# Fitting a nanobody to acyl-coenzyme A thioesterase 13

A phenylalanine lies on a strand of our target, acyl-coenzyme A thioesterase 13 from spider mites (Tetranychidae), in a site rich in charged side chains. The binder is a nanobody with three recognition loops, CDR1 to CDR3. Every structure and binding effect here is computed, and none is measured.

The target: MSTPVLSVIRTLMKKRIERDNFDKILEKVVITNAGQGKLTAEMIVGQEHSNRSQNIHGGLIATLIDVLSTLALASTDVESSPDLNNFTESASASVQLNVTYIRPVSVGQTLLIECNTLNRGRTMAYLSVDLFNKNDGKLIARGSHTKILFTKTHSE

The starting nanobody: DVQLQESGGGSVQAGGSLTLSCTASGLIYSIRTYGWYRQAPGKERELIATIFRSGTTNYKDSVQGRFIITRDNTGDNTKSTVTLQMNRLKPEDTAVYYCNTLLGEDTSDTWGQGTRVTVSS

Backbone model:
């Protein structure tokens, strides 16, 4: 069941994939829920996602944490927006990304990604991500992501 | 520590239904997943259903569409309960059923005594 918040978040993801060559590697991610600073997504690990050992690449795990936790955070902006039809994502920048790798996930298996906003202040947001192998329920990796928030568009 | 207790097993004829319960107590605030496993005579224990903190579920093909895992979402209890609704039971579902959890990075591999399910033809 899609909510208005989930629909906006899926649109933001689609725009990232269409505009950014690097993020195109995430095109097979399916966002299944989003709201209240949380996001759940899944991706079947394909050959394009793998290292030579047929397991998901560690750099891709970091990219998933970065992009999807940012979209989880964006759900709080969507929920406070007066006009969802013209929503524009607020500017922010990553200041720390930390990844703990625990177990591999093989090509053909399904990665489950659960993102949470731990705290959102006026200038900083603290985000967490758990990644699981959906097939066996085991934890694959954990991430923490700290972002600096801009309340208005900046000139540099 | 998490303590796990399974209940709800019994004997039923093929086509029948049973509901299993798993009560977890202890360090329940850190639980990320619950899983139901079963071990048939002469076979290894197998994971058949998983529920994640997000509410996402996953099922082994042999039980997909017949079994439903659910989780009690009351957050104030020192206990947490997960259920497995088993419908359209077959003799092949005869096994001892166990629940287990994933806690933080240090997963608990502690098993309860299980609950026996017997399905007669």
């Amino acid at each position: 069941m899609s909510t208005p918040v989930l629909s906006v978040i899926r649109t933001l993801m689609k725009k990232r994939i269409e505009r950014d060559n690097f993020d195109k590697i995430l095109e097979k991610v399916v966002i299944t829920n989003a709201g209240q600073g949380k996001l759940t997504a899944e991706m079947i690990v394909g050959q394009e996602h793998s290292n030579r050992s047929q397991n998901i690449h560690g750099g891709l795990i970091a990219t998933l944490i970065d992009v999807l936790s940012t979209l989880a955070l964006a759900s709080t902006d969507v929920e406070s927006s007066p006009d969802l039809n013209n929503f524009t994502e607020s500017a922010s920048a990553s200041v720390q990304l930390n990844v703990t790798y625990i177990r591999p996930v093989s090509v053909g298996q399904t990665l489950l990604i659960e993102c949470n906003t731990l705290n959102r202040g006026r200038t900083m947001a603290y985000l967490s991500v758990d990644l699981f192998n959906k097939n066996d329920g085991k934890l694959i990796a954990r991430g923490s992501h700290t972002k600096i928030l801009f309340t208005k568009t900046h000139s540099e | 520590d998490v303590q796990l207790q399974e209940s709800g097993g019994g004997s039923v004829q093929a086509g029948g239904s049973l509901t299993l319960s798993c009560t977890a107590s202890g360090l329940i605030y850190s639980i990320r997943t619950y899983g139901w496993y079963r071990q048939a005579p002469g076979k290894e224990r197998e994971l058949i259903a998983t529920i994640f903190r997000s509410g996402t579920t996953n099922y082994k093909d042999s039980v997909q569409g017949r079994f439903i895992i659910t989780r009690d979402n009351t957050g104030d209890n020192t206990k947490s309960t997960v259920t497995l609704q088993m419908n359209r039971l077959k003799p092949e579902d005869t096994a001892v059923y166990y629940c287990n959890t994933l806690l933080g990075e240090d997963t608990s591999d502690t098993w309860g005594q299980g609950t026996r399910v017997t399905v007669s033809s």

Numbering runs sequentially along each chain, without an antibody scheme. Changes are always in the binder, and each variant is built from and compared with the current lead, initially the starting nanobody.

## 1. p.Arg32Leu

Arg32 in CDR1 rests against the target's Phe132 and forms a salt bridge with Asp130, close to the like-charged Arg142. What would you expect of binding with leucine here?

A large predicted decline, with no reliable placement on the target. Leucine removes the repulsion but also the salt bridge, which probably matters more.

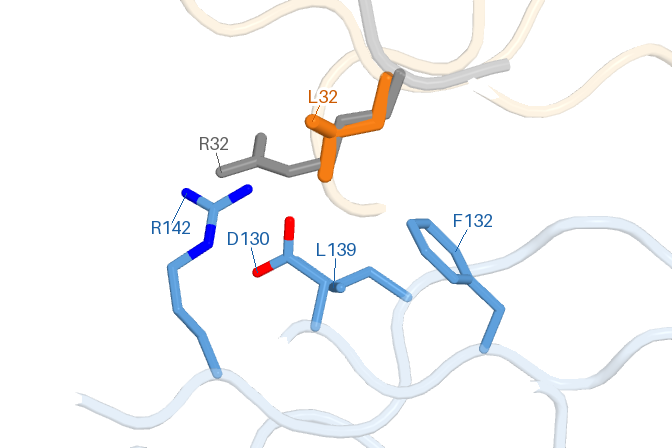
The p.Arg32Leu change near Asp130, Phe132, Leu139 and Arg142, with the old side chain gray, the new one orange and target residues blue. Dashes in these pictures mark polar contacts in a single prediction; the text counts only contacts that most of the models share.

## 2. p.Ser54Thr

Ser54 in CDR2 hydrogen-bonds to the target's Glu114 through both backbone and side chain. Which way does threonine move the predicted affinity?

Sharply downward, and the binding arrangement becomes uncertain. The hydroxyl survives, so branching next to the backbone may be the trouble.

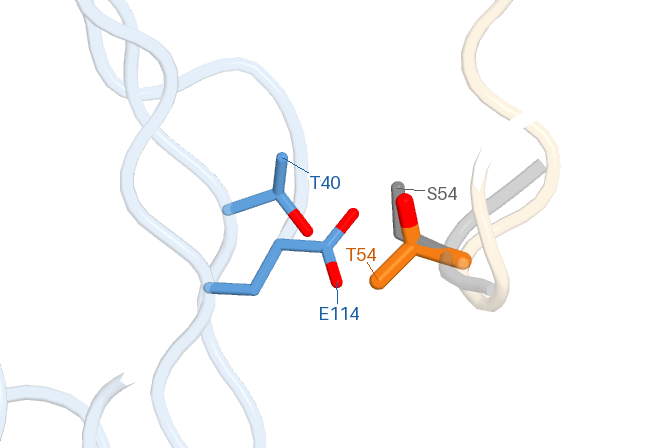
The p.Ser54Thr variant laid onto the earlier pose, beside Thr40 and Glu114.

## 3. p.Asn58Glu

Asn58 in CDR2 leans on the target's Lys134 and hydrogen-bonds to its backbone. Should glutamate count as a gain?

No, it is predicted to lose heavily, leaving no trustworthy pose. An acid near lysine looks attractive, but glutamate is longer and cannot donate a hydrogen bond, as asparagine probably does here.

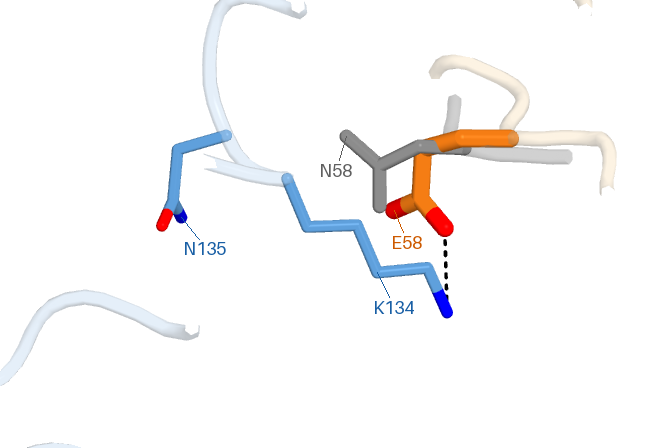
The p.Asn58Glu change beside Lys134 and Asn135.

## 4. p.Arg32Lys, p.Leu103Ser, p.Glu105Pro and p.Asp109Glu

Arg32 pairs with the target's Asp130, and Glu105 in CDR3 with Arg142. Leu103 and Asp109, also in CDR3, have no lasting contacts. Is this combination stronger or weaker?

Stronger, by prediction, and it becomes the current lead. Lys32 keeps the salt bridge and lies against the target's Phe132 and Leu139. The longer Glu109 reaches Lys138, and the binder's Thr107 meets Leu139. Pro105 only grazes Arg142, while Ser103 stays clear. No single change can yet take credit.

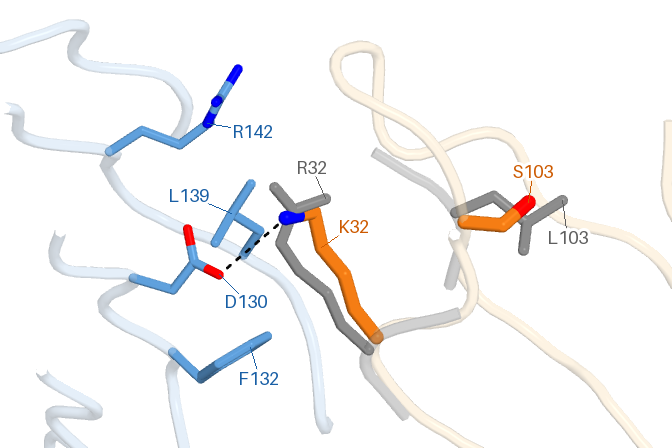
The p.Arg32Lys and p.Leu103Ser changes, with Asp130, Phe132, Leu139 and Arg142.

## 5. p.Pro105Glu

Pro105 just brushes the target's Arg142. If your budget covers only variants that improve binding, does restoring glutamate qualify?

It doesn't; predicted binding falls. The Arg142 salt bridge returns, but the binder's Arg53 replaces Lys32 at Asp130, coming close to the like-charged Arg142, and Lys32 and Thr33 both leave Phe132. Proline may hold CDR3 in a shape that favors those CDR1 contacts.

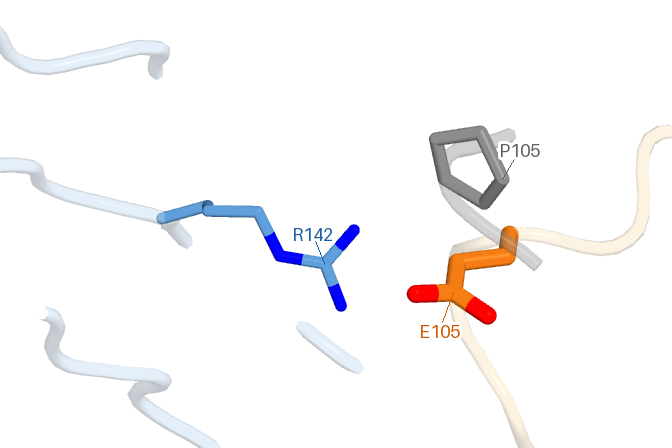
The p.Pro105Glu change beside Arg142.

## 6. p.Asp106Phe

Asp106 in CDR3 has no steady partner on the target. Tighter or looser with phenylalanine?

Tighter in the model, and we carry it forward. The ring settles against the target's Thr100, Ile102 and Arg142, and the binder's Lys32 nestles against Asp130. Covering this partly nonpolar patch probably supplies the gain.

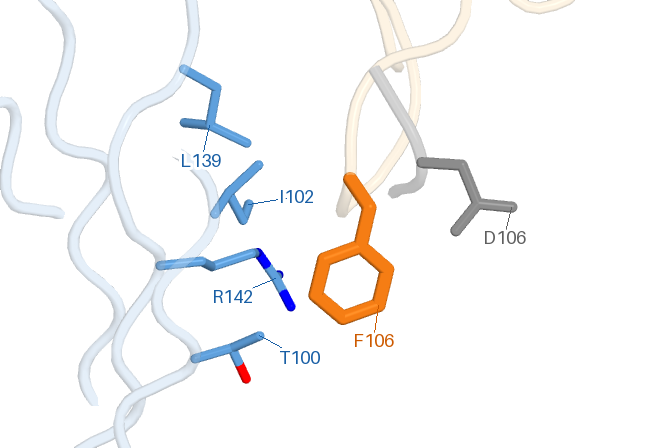
The p.Asp106Phe change among Thr100, Ile102, Leu139 and Arg142.

## 7. p.Thr33Ala

Thr33 in CDR1 touches the target's Phe132. What do you anticipate from trimming it to alanine?

A steep decline in predicted binding. Ala33 loses the contact, Ser54 its backbone bond to the target's Glu114, and Phe106 its hold on Thr100 and Arg142. Threonine seems to help seat the whole interface.

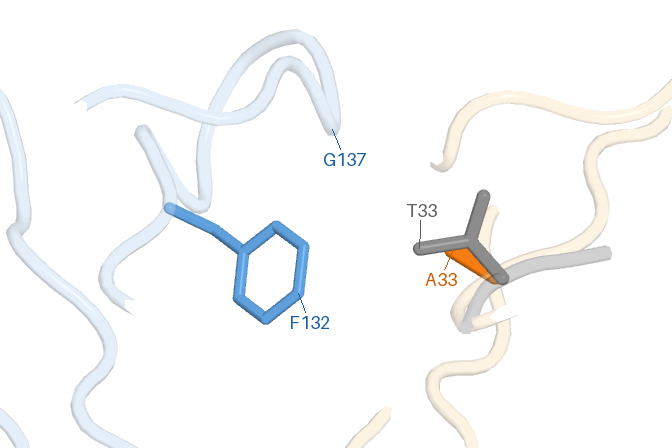
The p.Thr33Ala change near Phe132 and Gly137.

## 8. p.Phe52Asp, p.Ser54Thr, p.Thr56Ala and p.Leu102Glu

In CDR2, Phe52 contacts the target's Leu112, Phe132, Lys134 and Gly137, Ser54 bonds to Glu114, and Thr56 touches Leu112. Leu102 in CDR3 skims Gly137 and Lys138. Where does affinity go?

Far downward, the prediction says, with no dependable pose. Stripping nonpolar surface may contribute, but we cannot apportion blame, especially as p.Ser54Thr was damaging alone.

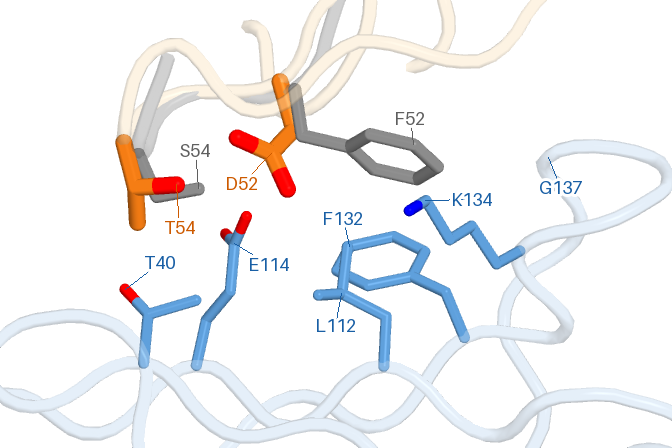
The p.Phe52Asp and p.Ser54Thr changes laid onto the earlier pose, with Thr40, Leu112, Glu114, Phe132, Lys134 and Gly137.

## 9. p.Phe52Met

Phe52 sits between the target's Leu112, Phe132, Lys134 and Gly137. Is methionine a gain-of-binding change?

No, the computed loss is large and the placement uncertain. Methionine is hydrophobic too, but a flexible chain probably cannot replace a flat ring.

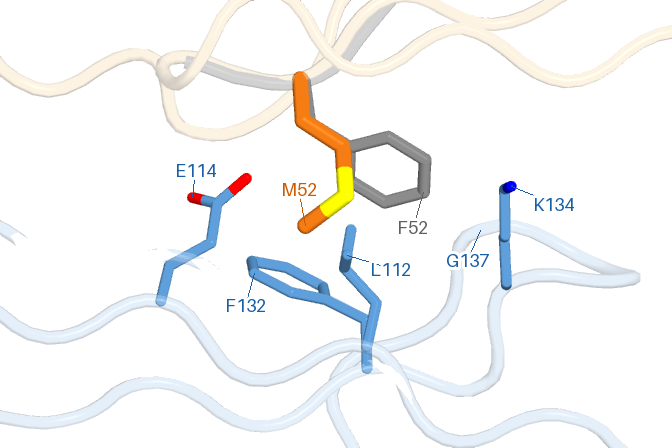
The p.Phe52Met variant laid onto the earlier pose, with Leu112, Glu114, Phe132, Lys134 and Gly137.

## 10. p.Thr56Gln

Thr56 lies against the target's Leu112. Does glutamine make a stronger or weaker binder?

A much weaker one, as modelled. Gln56 keeps Leu112 and also reaches the target's Thr40, so the contacts do not explain the loss.

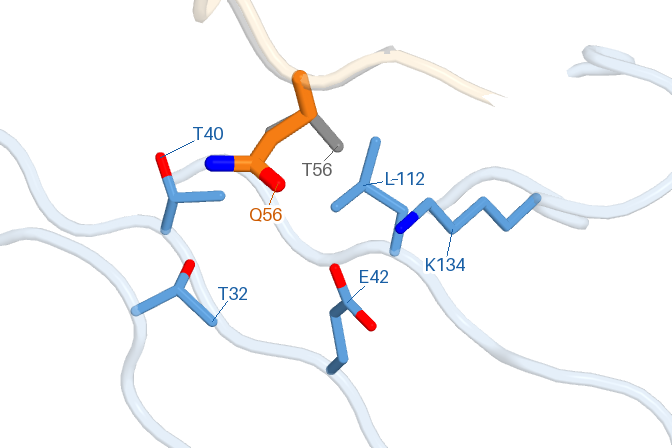
The p.Thr56Gln change near the target's Thr32, Thr40, Glu42, Leu112 and Lys134.

## 11. p.Phe52Val

Return to Phe52, against the target's Leu112 and Phe132. Would valine earn a place in your budget?

It wouldn't; predicted binding drops steeply. The nanobody adopts another pose, in which Val52 has no lasting contact. Valine is probably too small to span the patch.

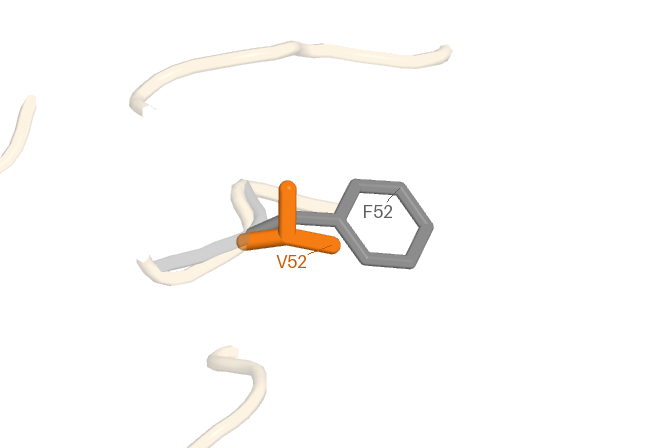
The p.Phe52Val change, with the old binder laid onto the new pose and no target residue close enough to draw.

## 12. p.Ser54Thr, p.Thr57Ile and p.Phe106Gly

Ser54 bonds to the target's Glu114, neighboring Thr57 grazes Lys134, and Phe106 covers Thr100, Ile102 and Arg142. Tighter or looser?

Much looser, by prediction. Thr54 keeps its side-chain bond to Glu114 but loses the backbone one, Ile57 still only grazes Lys134, and Gly106 merely brushes Leu139. The lost ring and the threonine are both plausible causes.

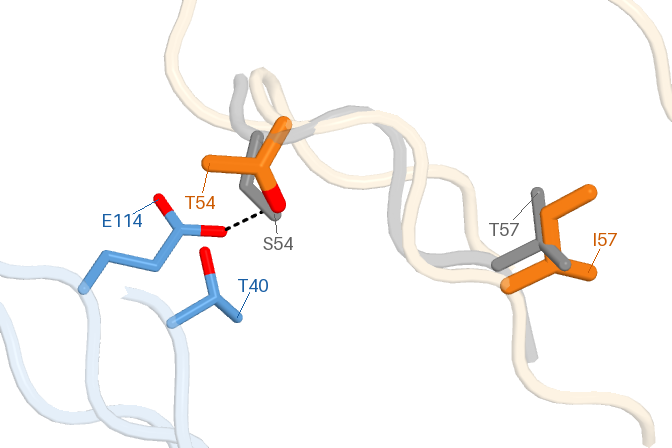
The p.Ser54Thr and p.Thr57Ile changes, with Thr40 and Glu114.

## 13. p.Phe52Ile

Phe52 spans the target's surface from Leu112 to Gly137. What would you anticipate from isoleucine?

A large predicted decline, without a convincing pose. As with methionine and valine, hydrophobicity alone seems insufficient without the ring's shape.

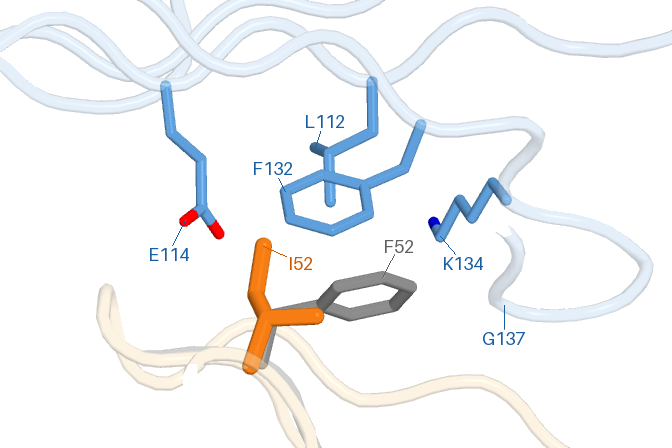
The p.Phe52Ile variant laid onto the earlier pose, with Leu112, Glu114, Phe132, Lys134 and Gly137.

## 14. p.Thr107Gly

Thr107 in CDR3 rests on the target's Leu139. Which way does affinity move without that side chain?

Upward in the computation, giving a new current lead. Gly107 hardly meets Leu139, but the binder's Lys32 now lies against it, while Phe106 leaves Arg142. Glycine may free space or let the loop relax.

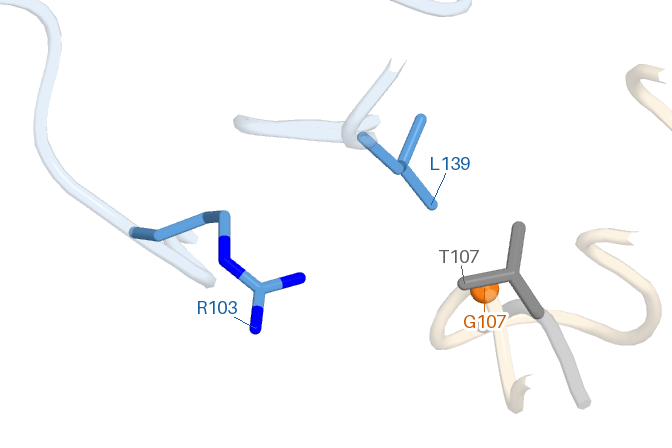
The p.Thr107Gly change near the target's Arg103 and Leu139.

## 15. p.Arg53Asn, p.Ser54His and p.Leu102Thr

Arg53 now only skims the target's Glu114, Ser54 bonds to it, and Leu102 contacts Lys138. Should this set count as a gain?

Yes, a predicted gain, and all three are kept. Asn53 and His54 both make backbone hydrogen bonds to Glu114. His54 also lies against Lys38 and bonds to Thr40 and Asn116, while Thr102 just brushes Gly137. The wider polar network is a likely reason, though no change is isolated.

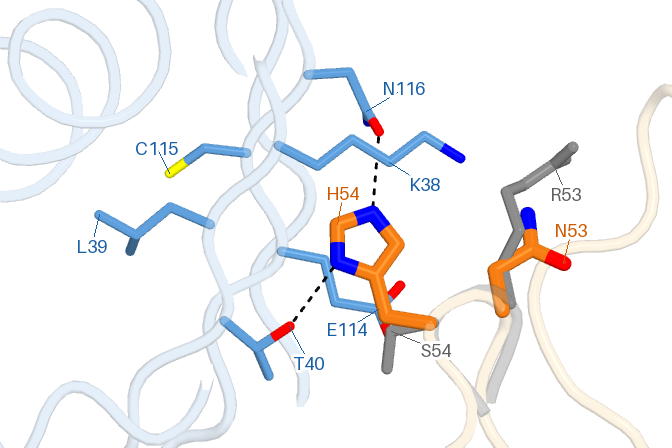
The p.Ser54His and p.Arg53Asn changes, with Lys38, Leu39, Thr40, Glu114, Cys115 and Asn116.

## 16. p.His54Gln

His54 engages the target's Lys38, Thr40, Glu114 and Asn116. Is glutamine stronger or weaker?

Neither; it is predicted to be about on par, so histidine stays. Gln54 keeps most contacts and trades the Asn116 bond for one to the backbone of Cys115. Longer polar residues evidently fit, suggesting that threonine's problem is branching rather than size.

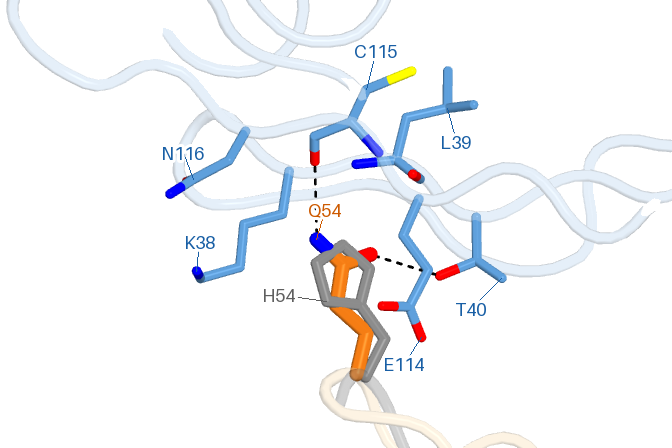
The p.His54Gln change among Lys38, Leu39, Thr40, Glu114, Cys115 and Asn116.

## 17. p.Gly107Leu

Gly107 lightly touches the target's Arg103 and Leu139. Is leucine worth your budget?

No, modelled binding goes down. Leu107 presses against Leu139, but Lys32 loses that contact, Pro105 leaves Arg142 and Phe106 leaves Thr100. Like threonine, leucine seems to get in its neighbors' way.

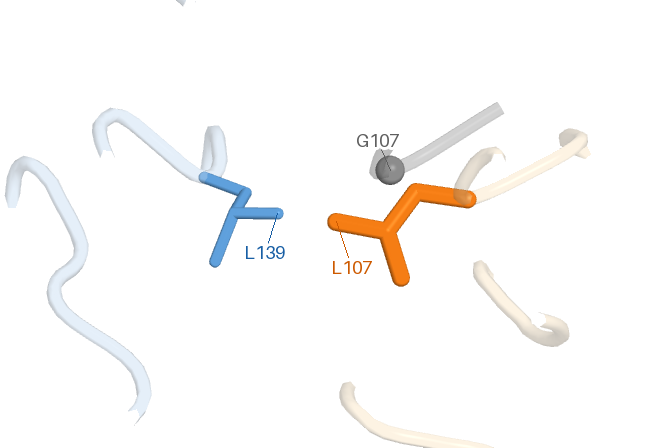
The p.Gly107Leu change beside Leu139.

## 18. p.Phe52Glu

Phe52 contacts the target's Lys134 as well as Leu112, Phe132 and Gly137. Tighter or looser with glutamate?

Far looser, according to the prediction. The pose changes and Glu52 finds no steady partner. A nearby lysine apparently cannot compensate for putting charge on a largely nonpolar patch.

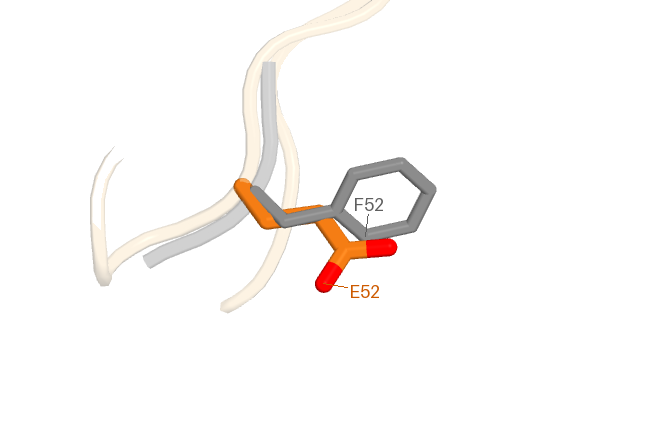
The p.Phe52Glu change, with the old binder laid onto the new pose and no target residue close enough to draw.

## What does this target want?

The best design is variant 15, predicted to bind far better than the start, with a confidently modelled interface. It carries p.Arg32Lys, p.Arg53Asn, p.Ser54His, p.Leu102Thr, p.Leu103Ser, p.Glu105Pro, p.Asp106Phe, p.Thr107Gly and p.Asp109Glu.

Its sequence: DVQLQESGGGSVQAGGSLTLSCTASGLIYSIKTYGWYRQAPGKERELIATIFNHGTTNYKDSVQGRFIITRDNTGDNTKSTVTLQMNRLKPEDTAVYYCNTTSGPFGSETWGQGTRVTVSS

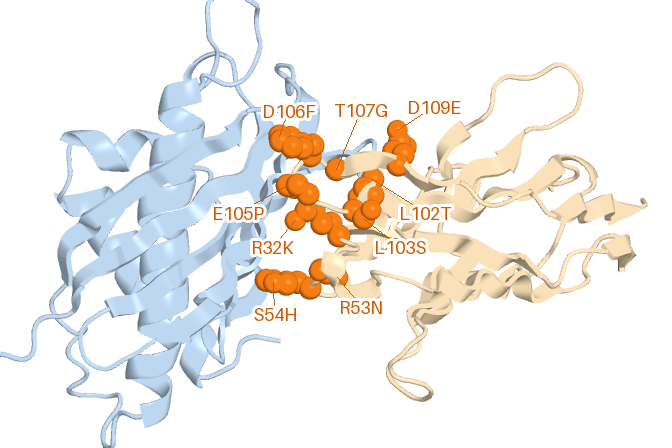
The final complex, with the target pale blue, the binder pale orange and side chains that differ from the start as orange spheres.

The predictions favor covering the target's Phe132 with the binder's Phe52, Thr33 and Lys32, whose positive charge also meets Asp130. They favor Thr56 against Leu112, Asn58 at the backbone of Lys134, and histidine or glutamine at binder position 54, reaching Thr40 while its backbone bonds to Glu114. In CDR3 they favor proline at 105, a ring at 106 over the target's Thr100 and Ile102, and glycine at 107. The binder's Glu109 pairs with Lys138, though its contribution is untested alone.

The predictions argue against giving up the ring at binder position 52, the charge at 32 or the threonine at 33. They also disfavor threonine at 54, glutamine at 56, glutamate at 58 and bulk at 107. Even a new salt bridge or nonpolar contact can lower predicted binding when neighboring contacts are lost with it.